User: The target is the putative Se/S carrier protein-like domain-containing protein of Porphyromonas crevioricanis: MAGCNSFYVIFASTRAFLQALERIRKADIPHQVRTVPDYLHPECGMCLYIPAAYRSQSEEKIGQQPDTLFID

The starting nanobody is: QVQLQESGGGLVQPGGSLRLSCAASGDFSRINKVGWYRQAPGHQRELVAVKLGSSRTNYTESVKGRFTISRDNARKMVYLQMNSLKPEDTAVYYCNAARLFLSGGRLDSDDYWGQGTQVTVSS

Structure prediction before any mutation:
Amino acid sequence: MAGCNSFYVIFASTRAFLQALERIRKADIPHQVRTVPDYLHPECGMCLYIPAAYRSQSEEKIGQQPDTLFID
Amino acid sequence: QVQLQESGGGLVQPGGSLRLSCAASGDFSRINKVGWYRQAPGHQRELVAVKLGSSRTNYTESVKGRFTISRDNARKMVYLQMNSLKPEDTAVYYCNAARLFLSGGRLDSDDYWGQGTQVTVSS
């Protein structure tokens, strides 16, 4: 089922995005890079899209920083 | 399911300050984006300030350093502190709140708007 039980991670900066992407890749967590809609006025136009089954593992690797938003 | 009511607008001289308040009623706990927009006569509504999640903020360039958005979850309030006001800040200011969510793998939102409060900056 396409799009079922997934989440986005939106970052405050390109640096934060790239750091998170590296950690996600090293952990072999399934992911896609997607664009952030303009209406959110992003400073980084890219975000991560990850299956919900990997939510806890992703939070561990990325960290829940005040500037990082998880959307499900 | 969320209703918003702005207050704190008024007439102020250039260089003055105002604090806008936005009171929410209903289920504010699921709101993960709050913002302030403004509309001057003959212009489209434009972003002033947005707060995404707990700390991420962004501002339109013309208000950076002068305006500050904040949120109080316990009181269900959103604020806009406006300092060093200029005549070009004259507009109706609208509070916005949104629940961002995924639907079918796409980012979507439920947006809520207040009725607006007039801010007039003139000598």

Where do they meet?

Reply: All structures and binding outcomes here are computed, with nothing measured in an experiment. Numbering runs sequentially along each chain, without an antibody scheme. The binder's CDR3 lies against target strand residues including Tyr8 and Ile71, and reaches Pro37 and Leu40. CDR2 meets the target's Ala12, His41, Pro66, Asp67 and Leu69, while CDR1 touches Leu40 and the framework touches His41. The best design so far is the reference, initially this nanobody.

User: What would you expect from L100M in CDR3?

Reply: Expect weaker binding, likely. The binder's Leu100 packs against the target's Leu40 and Ile71, and with methionine no reliable pose emerges. A flexible, unbranched chain may fill that space less well.

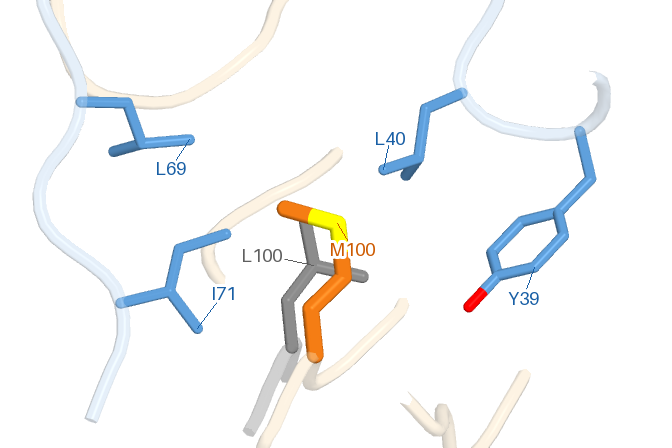
L100M beside target Leu40 and Ile71, with the old side chain gray, the new one orange and target residues blue. The close-ups each come from a single predicted structure, whose polar contacts are dashed; a bond that most other predictions lack is treated as absent in the text.

User: Would L107A outcompete the reference?

Reply: No, it is predicted to lose. Leu107 in CDR3 rests on the target's Tyr8, Pro37, Leu40 and Ile71. Alanine leaves the pose uncertain, probably because a methyl group cannot cover this hydrophobic patch.

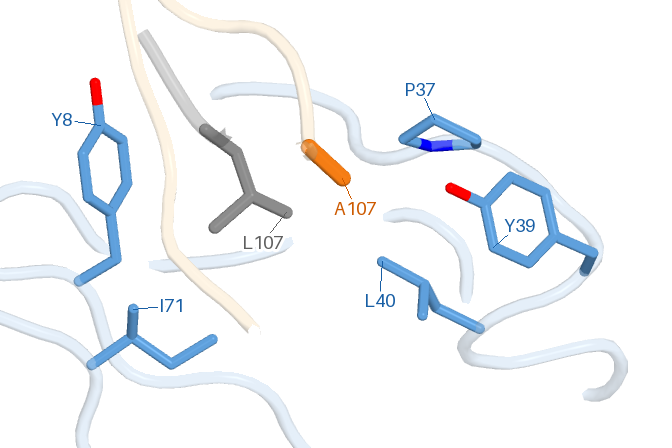
L107A among target Tyr8, Pro37, Leu40 and Ile71.

User: Would G105V compromise the binder's hold?

Reply: Yes, the predicted hold weakens. Gly105 in CDR3 hydrogen-bonds through its backbone to the target's Arg34, whereas the valine design has no dependable placement. A side chain may crowd this approach or restrict the loop's backbone.

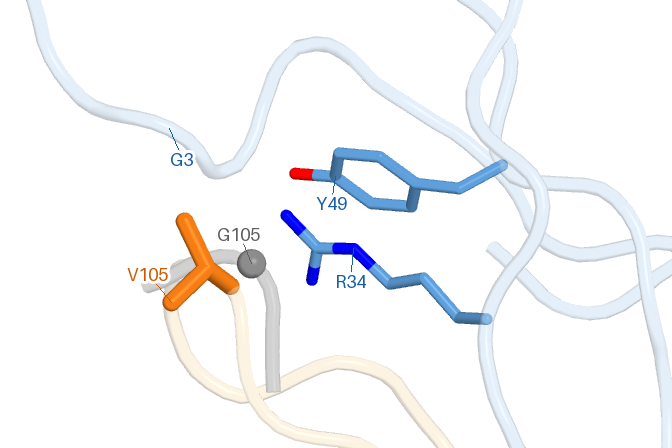
G105V near target Arg34 and Tyr49.

User: Would L107E be a step backward?

Reply: Yes, predicted binding worsens, and the model cannot settle on a complex. Glutamate puts a charge where leucine meets the target's Tyr8, Pro37 and Ile71, and burying it there is probably costly.

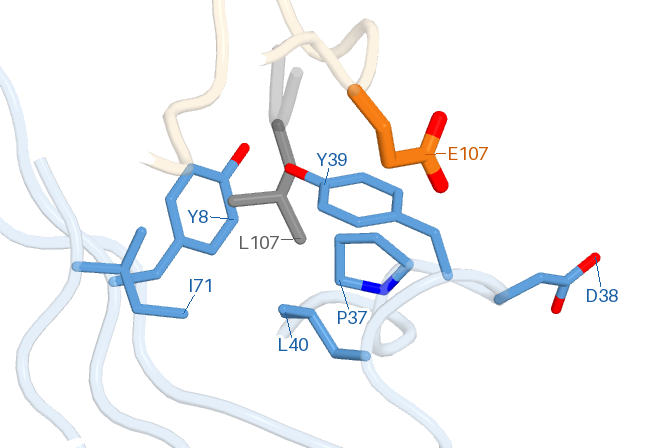
L107E with target Tyr8, Pro37 and Ile71.

User: What should I expect from S103P?

Reply: Expect weaker binding, with an unresolved pose. Ser103 has no consistent contact with the target, so contacts don't explain this. Proline might distort CDR3.

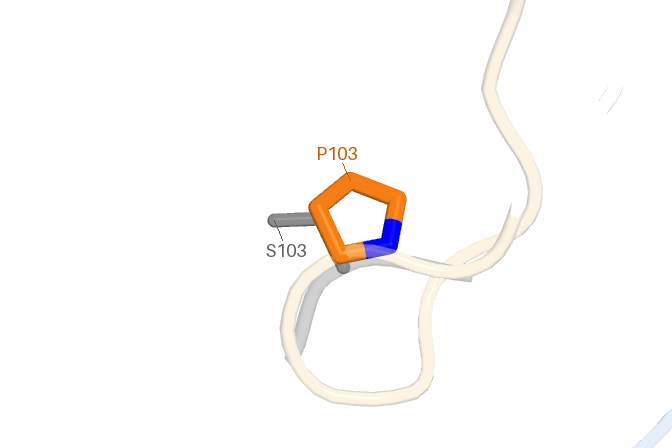
S103P, with no target residue close enough to draw.

User: Would K33R with S54T beat the reference?

Reply: No, the predictions put it behind. Lys33 in CDR1 leans on the target's Leu40, and Ser54 in CDR2 grazes Pro66. Both replacements keep similar chemistry and add bulk, yet no convincing pose appears. Either could be responsible.

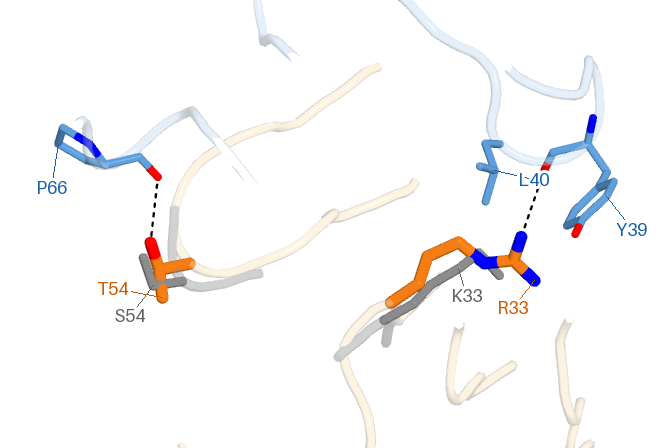
K33R and S54T with target Tyr39, Leu40 and Pro66.

User: Would R56Y with L102F loosen the hold?

Reply: Yes, it is predicted to. Arg56 in CDR2 touches the target's Ala12, and Leu102 in CDR3 sits against Phe7, Tyr8 and Tyr49. With both aromatics, the placement is unreliable. A rigid ring may fit poorly at either position.

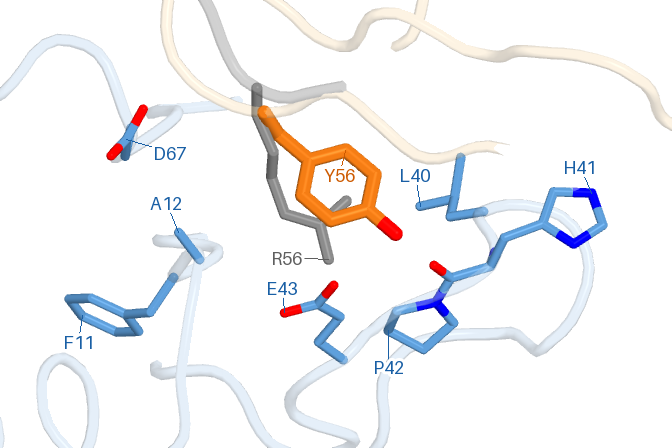
R56Y, laid onto the earlier design's pose, near target Phe11, Ala12 and Glu43.

User: Would K33Q with N58S set the binder back?

Reply: Yes, computed binding worsens, with no trustworthy pose. Lys33 packs on the target's Leu40, and Asn58 in CDR2 hydrogen-bonds to the backbone of target His41. Serine may fall short of that bond, but glutamine's effect cannot be separated out.

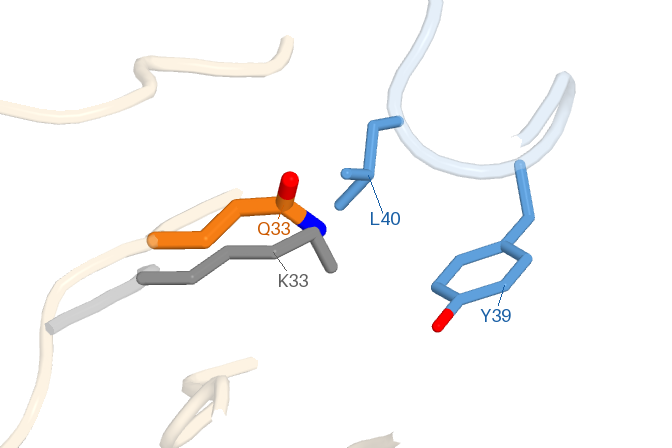
K33Q near target Tyr39 and Leu40.

User: What would you expect from L52F with L107R?

Reply: Weaker binding is expected, and the pose is uncertain. Leu52 in CDR2 meets the target's Leu69, while Leu107 covers the patch around Tyr8. A charge at 107 plausibly hurts, as glutamate suggests, though phenylalanine may contribute.

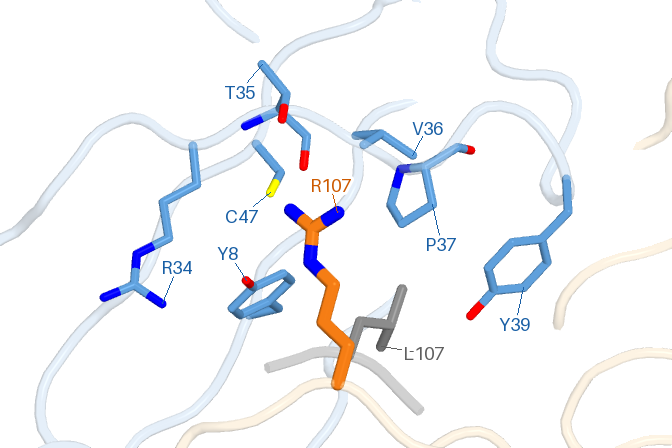
L107R, laid onto the earlier design's pose, near target Tyr8, Arg34 and Pro37.

User: Would F101Q outcompete the reference?

Reply: No, it is predicted to lose, lacking a credible pose. Phe101 only brushes the target's Ile71 and Asp72, so contacts explain little. Its ring may help shape CDR3.

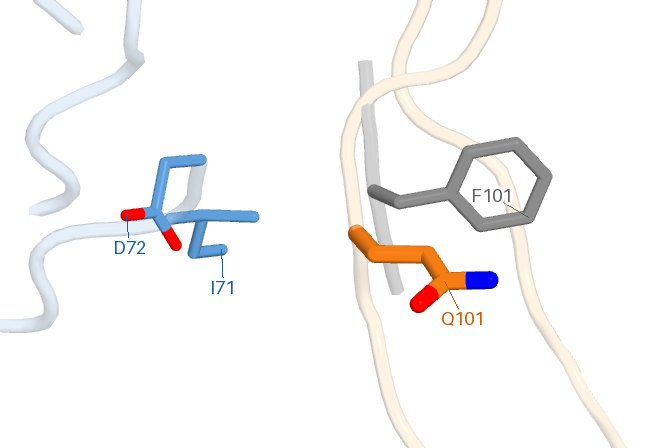
F101Q beside target Ile71 and Asp72.

User: Would G105F compromise the hold?

Reply: Yes, the modelled hold weakens and the placement becomes doubtful. Like valine, phenylalanine adds bulk where glycine's backbone bonds to the target's Arg34, suggesting this spot needs glycine's smallness or flexibility.

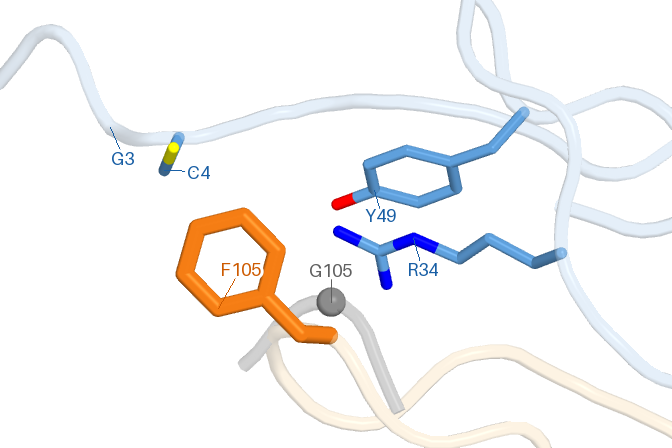
G105F near target Cys4, Arg34 and Tyr49.

User: Would L100Y with S109A be a step backward?

Reply: No, predicted binding stands about still. Tyr100 keeps leucine's contacts with the target's Leu40 and Ile71 and adds Ile10 and Leu69. Binder position 109 goes from grazing target Tyr39 to grazing Leu40.

The pose shifts. The binder's Lys33 trades target Leu40 for a salt bridge to Glu43, its Tyr37 hydrogen-bonds to Glu43, and its Asn32 meets Leu69. However, its Leu47 leaves target His41 and its Ser55 loses a backbone bond to Pro66. Gains and losses seem to cancel, and the starting design remains the reference.

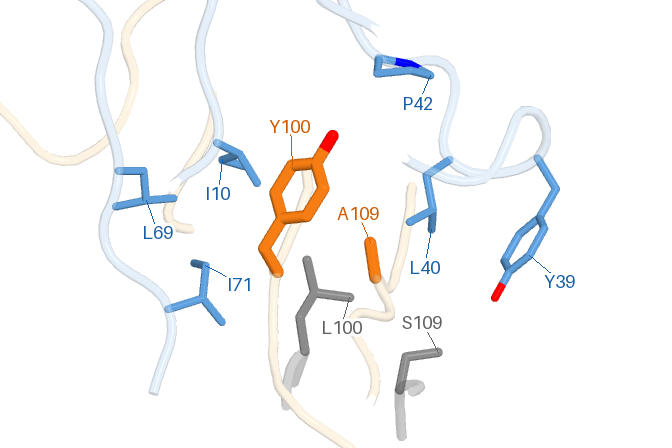
L100Y and S109A with target Ile10, Tyr39, Leu40, Leu69 and Ile71.

User: What would you expect from L102I with S109R?

Reply: Expect stronger binding, probably. Ile102 retains the target's Phe7 and Tyr8 and exchanges Tyr49 for Asp72. Arg109 packs against target Tyr39, which serine only skims, although the binder's Leu107 loses touch with Leu40. Arginine's long side chain suits an aromatic face, but neither edit is tested alone. Both carry forward into the new reference.

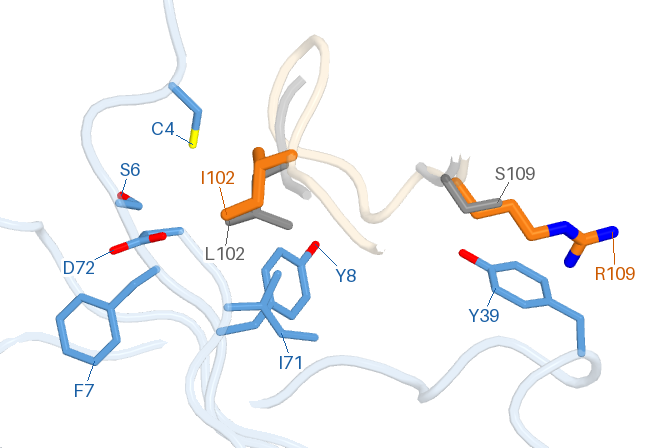
L102I and S109R with target Phe7, Tyr8, Tyr39 and Asp72.

User: Would S54R with I102L outcompete that reference?

Reply: Plausibly not; their predicted binding is evenly matched. Ser54 now hydrogen-bonds to the backbone of the target's Pro66, while arginine finds no lasting partner. Leu102 keeps target Phe7, Tyr8 and Asp72 and regains Tyr49. This hints that Arg109 matters more than Ile102, though the two edits here could offset each other. Neither is kept.

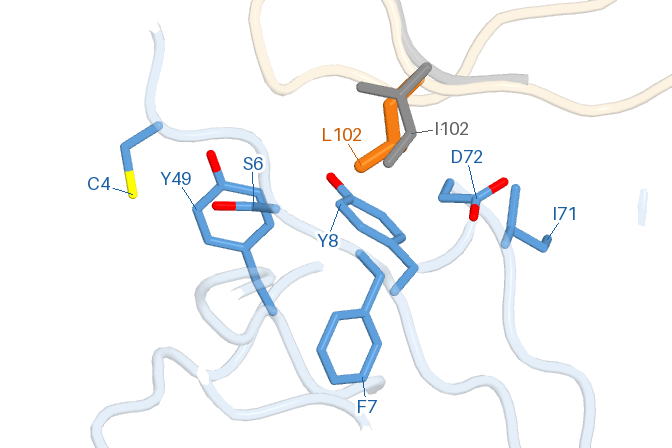
I102L among target Phe7, Tyr8, Tyr49 and Asp72.

User: Would S55N compromise the hold?

Reply: Unlikely; the predicted hold stays about the same. Asn55 still packs on the target's Pro66 but lacks serine's hydrogen bonds to that residue's backbone and to Asp67. The binder's Ser54 also loses its bond, while its Arg56 gains one to the backbone of target Phe11, perhaps compensating. The reference keeps serine.

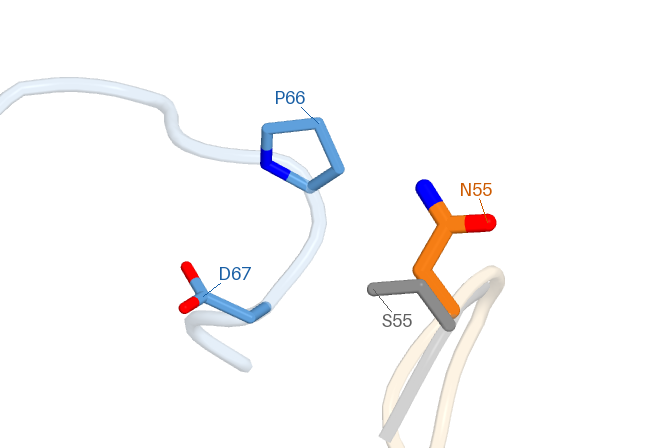
S55N beside target Pro66 and Asp67.

User: Would L107I be a step backward?

Reply: No, it is a predicted step forward. Isoleucine keeps leucine's packing on the target's Tyr8, Pro37 and Ile71 and adds a backbone hydrogen bond to Tyr39. Branching nearer the backbone may position the loop for that bond while preserving the hydrophobic cover that alanine and charged residues would not supply. This design becomes the reference.

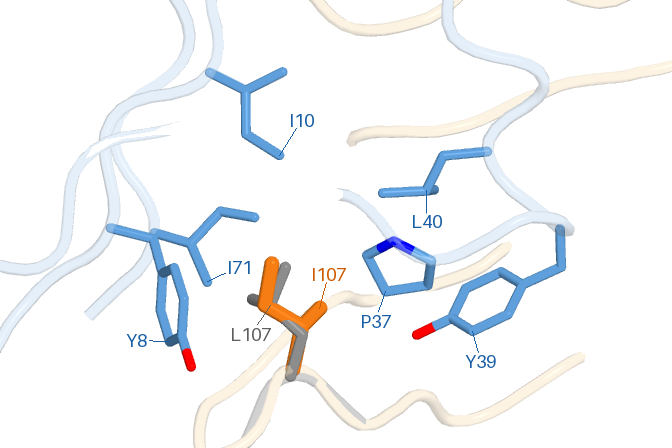
L107I with target Tyr8, Pro37, Tyr39 and Ile71.

User: What would you expect from R56I?

Reply: Expect much stronger binding. Arg56 lies against the target's Ala12 and Glu43, whereas isoleucine nestles among Ile10, Phe11, Ala12, Asp67 and Thr68. The binder's Tyr37 gains packing on target His41, while its Val50 leaves His41 and its Leu52 leaves Leu69. A compact hydrophobic side chain seems to fit this partly nonpolar spot better than a long charged one. The earlier tyrosine comes paired with L102F, so it says little about rings here. R56I joins the reference.

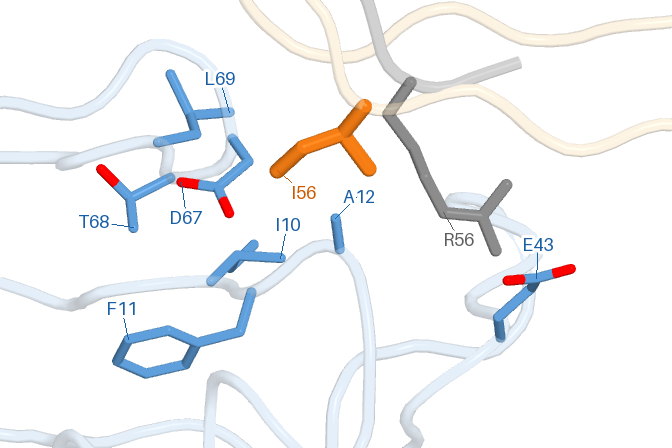
R56I among target Ile10, Phe11, Ala12, Asp67 and Thr68.

User: Which design is best overall?

Reply: The one carrying R56I, L102I, L107I and S109R has a confidently modelled interface and far better predicted binding than the start: QVQLQESGGGLVQPGGSLRLSCAASGDFSRINKVGWYRQAPGHQRELVAVKLGSSITNYTESVKGRFTISRDNARKMVYLQMNSLKPEDTAVYYCNAARLFISGGRIDRDDYWGQGTQVTVSS

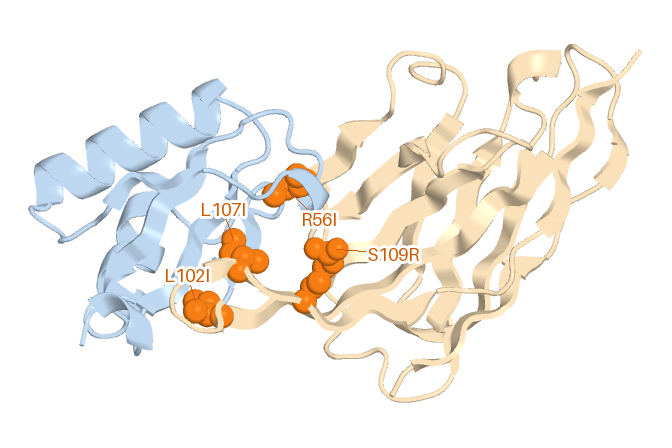
The final complex, with the target pale blue, the binder pale orange and side chains differing from the start as orange spheres.

User: What does this target want from a binder?

Reply: The predictions favor branched hydrophobic side chains against its strands. The clearest cases are isoleucine at binder position 56, beside target Ile10 through Ala12, and at 107, over Tyr8, Pro37 and Ile71. Leucine at 100 covers target Leu40 and Ile71, with tyrosine tolerated alongside S109A. Isoleucine or leucine at 102 suits Phe7 and Tyr8.

Around that core, they favor glycine at 105 for backbone bonds to target Tyr8 and Arg34, and probably arginine at 109 against Tyr39. The binder's Ser54 and Ser55 bond to the target backbone around Pro66, though both look replaceable, and its Tyr37, Leu47 and Asn58 engage His41.

They disfavor alanine or charge at 107, bulk at 105 and methionine at 100. Proline at 103 and glutamine at 101 also lower predicted binding, so even CDR3 positions with little target contact deserve care.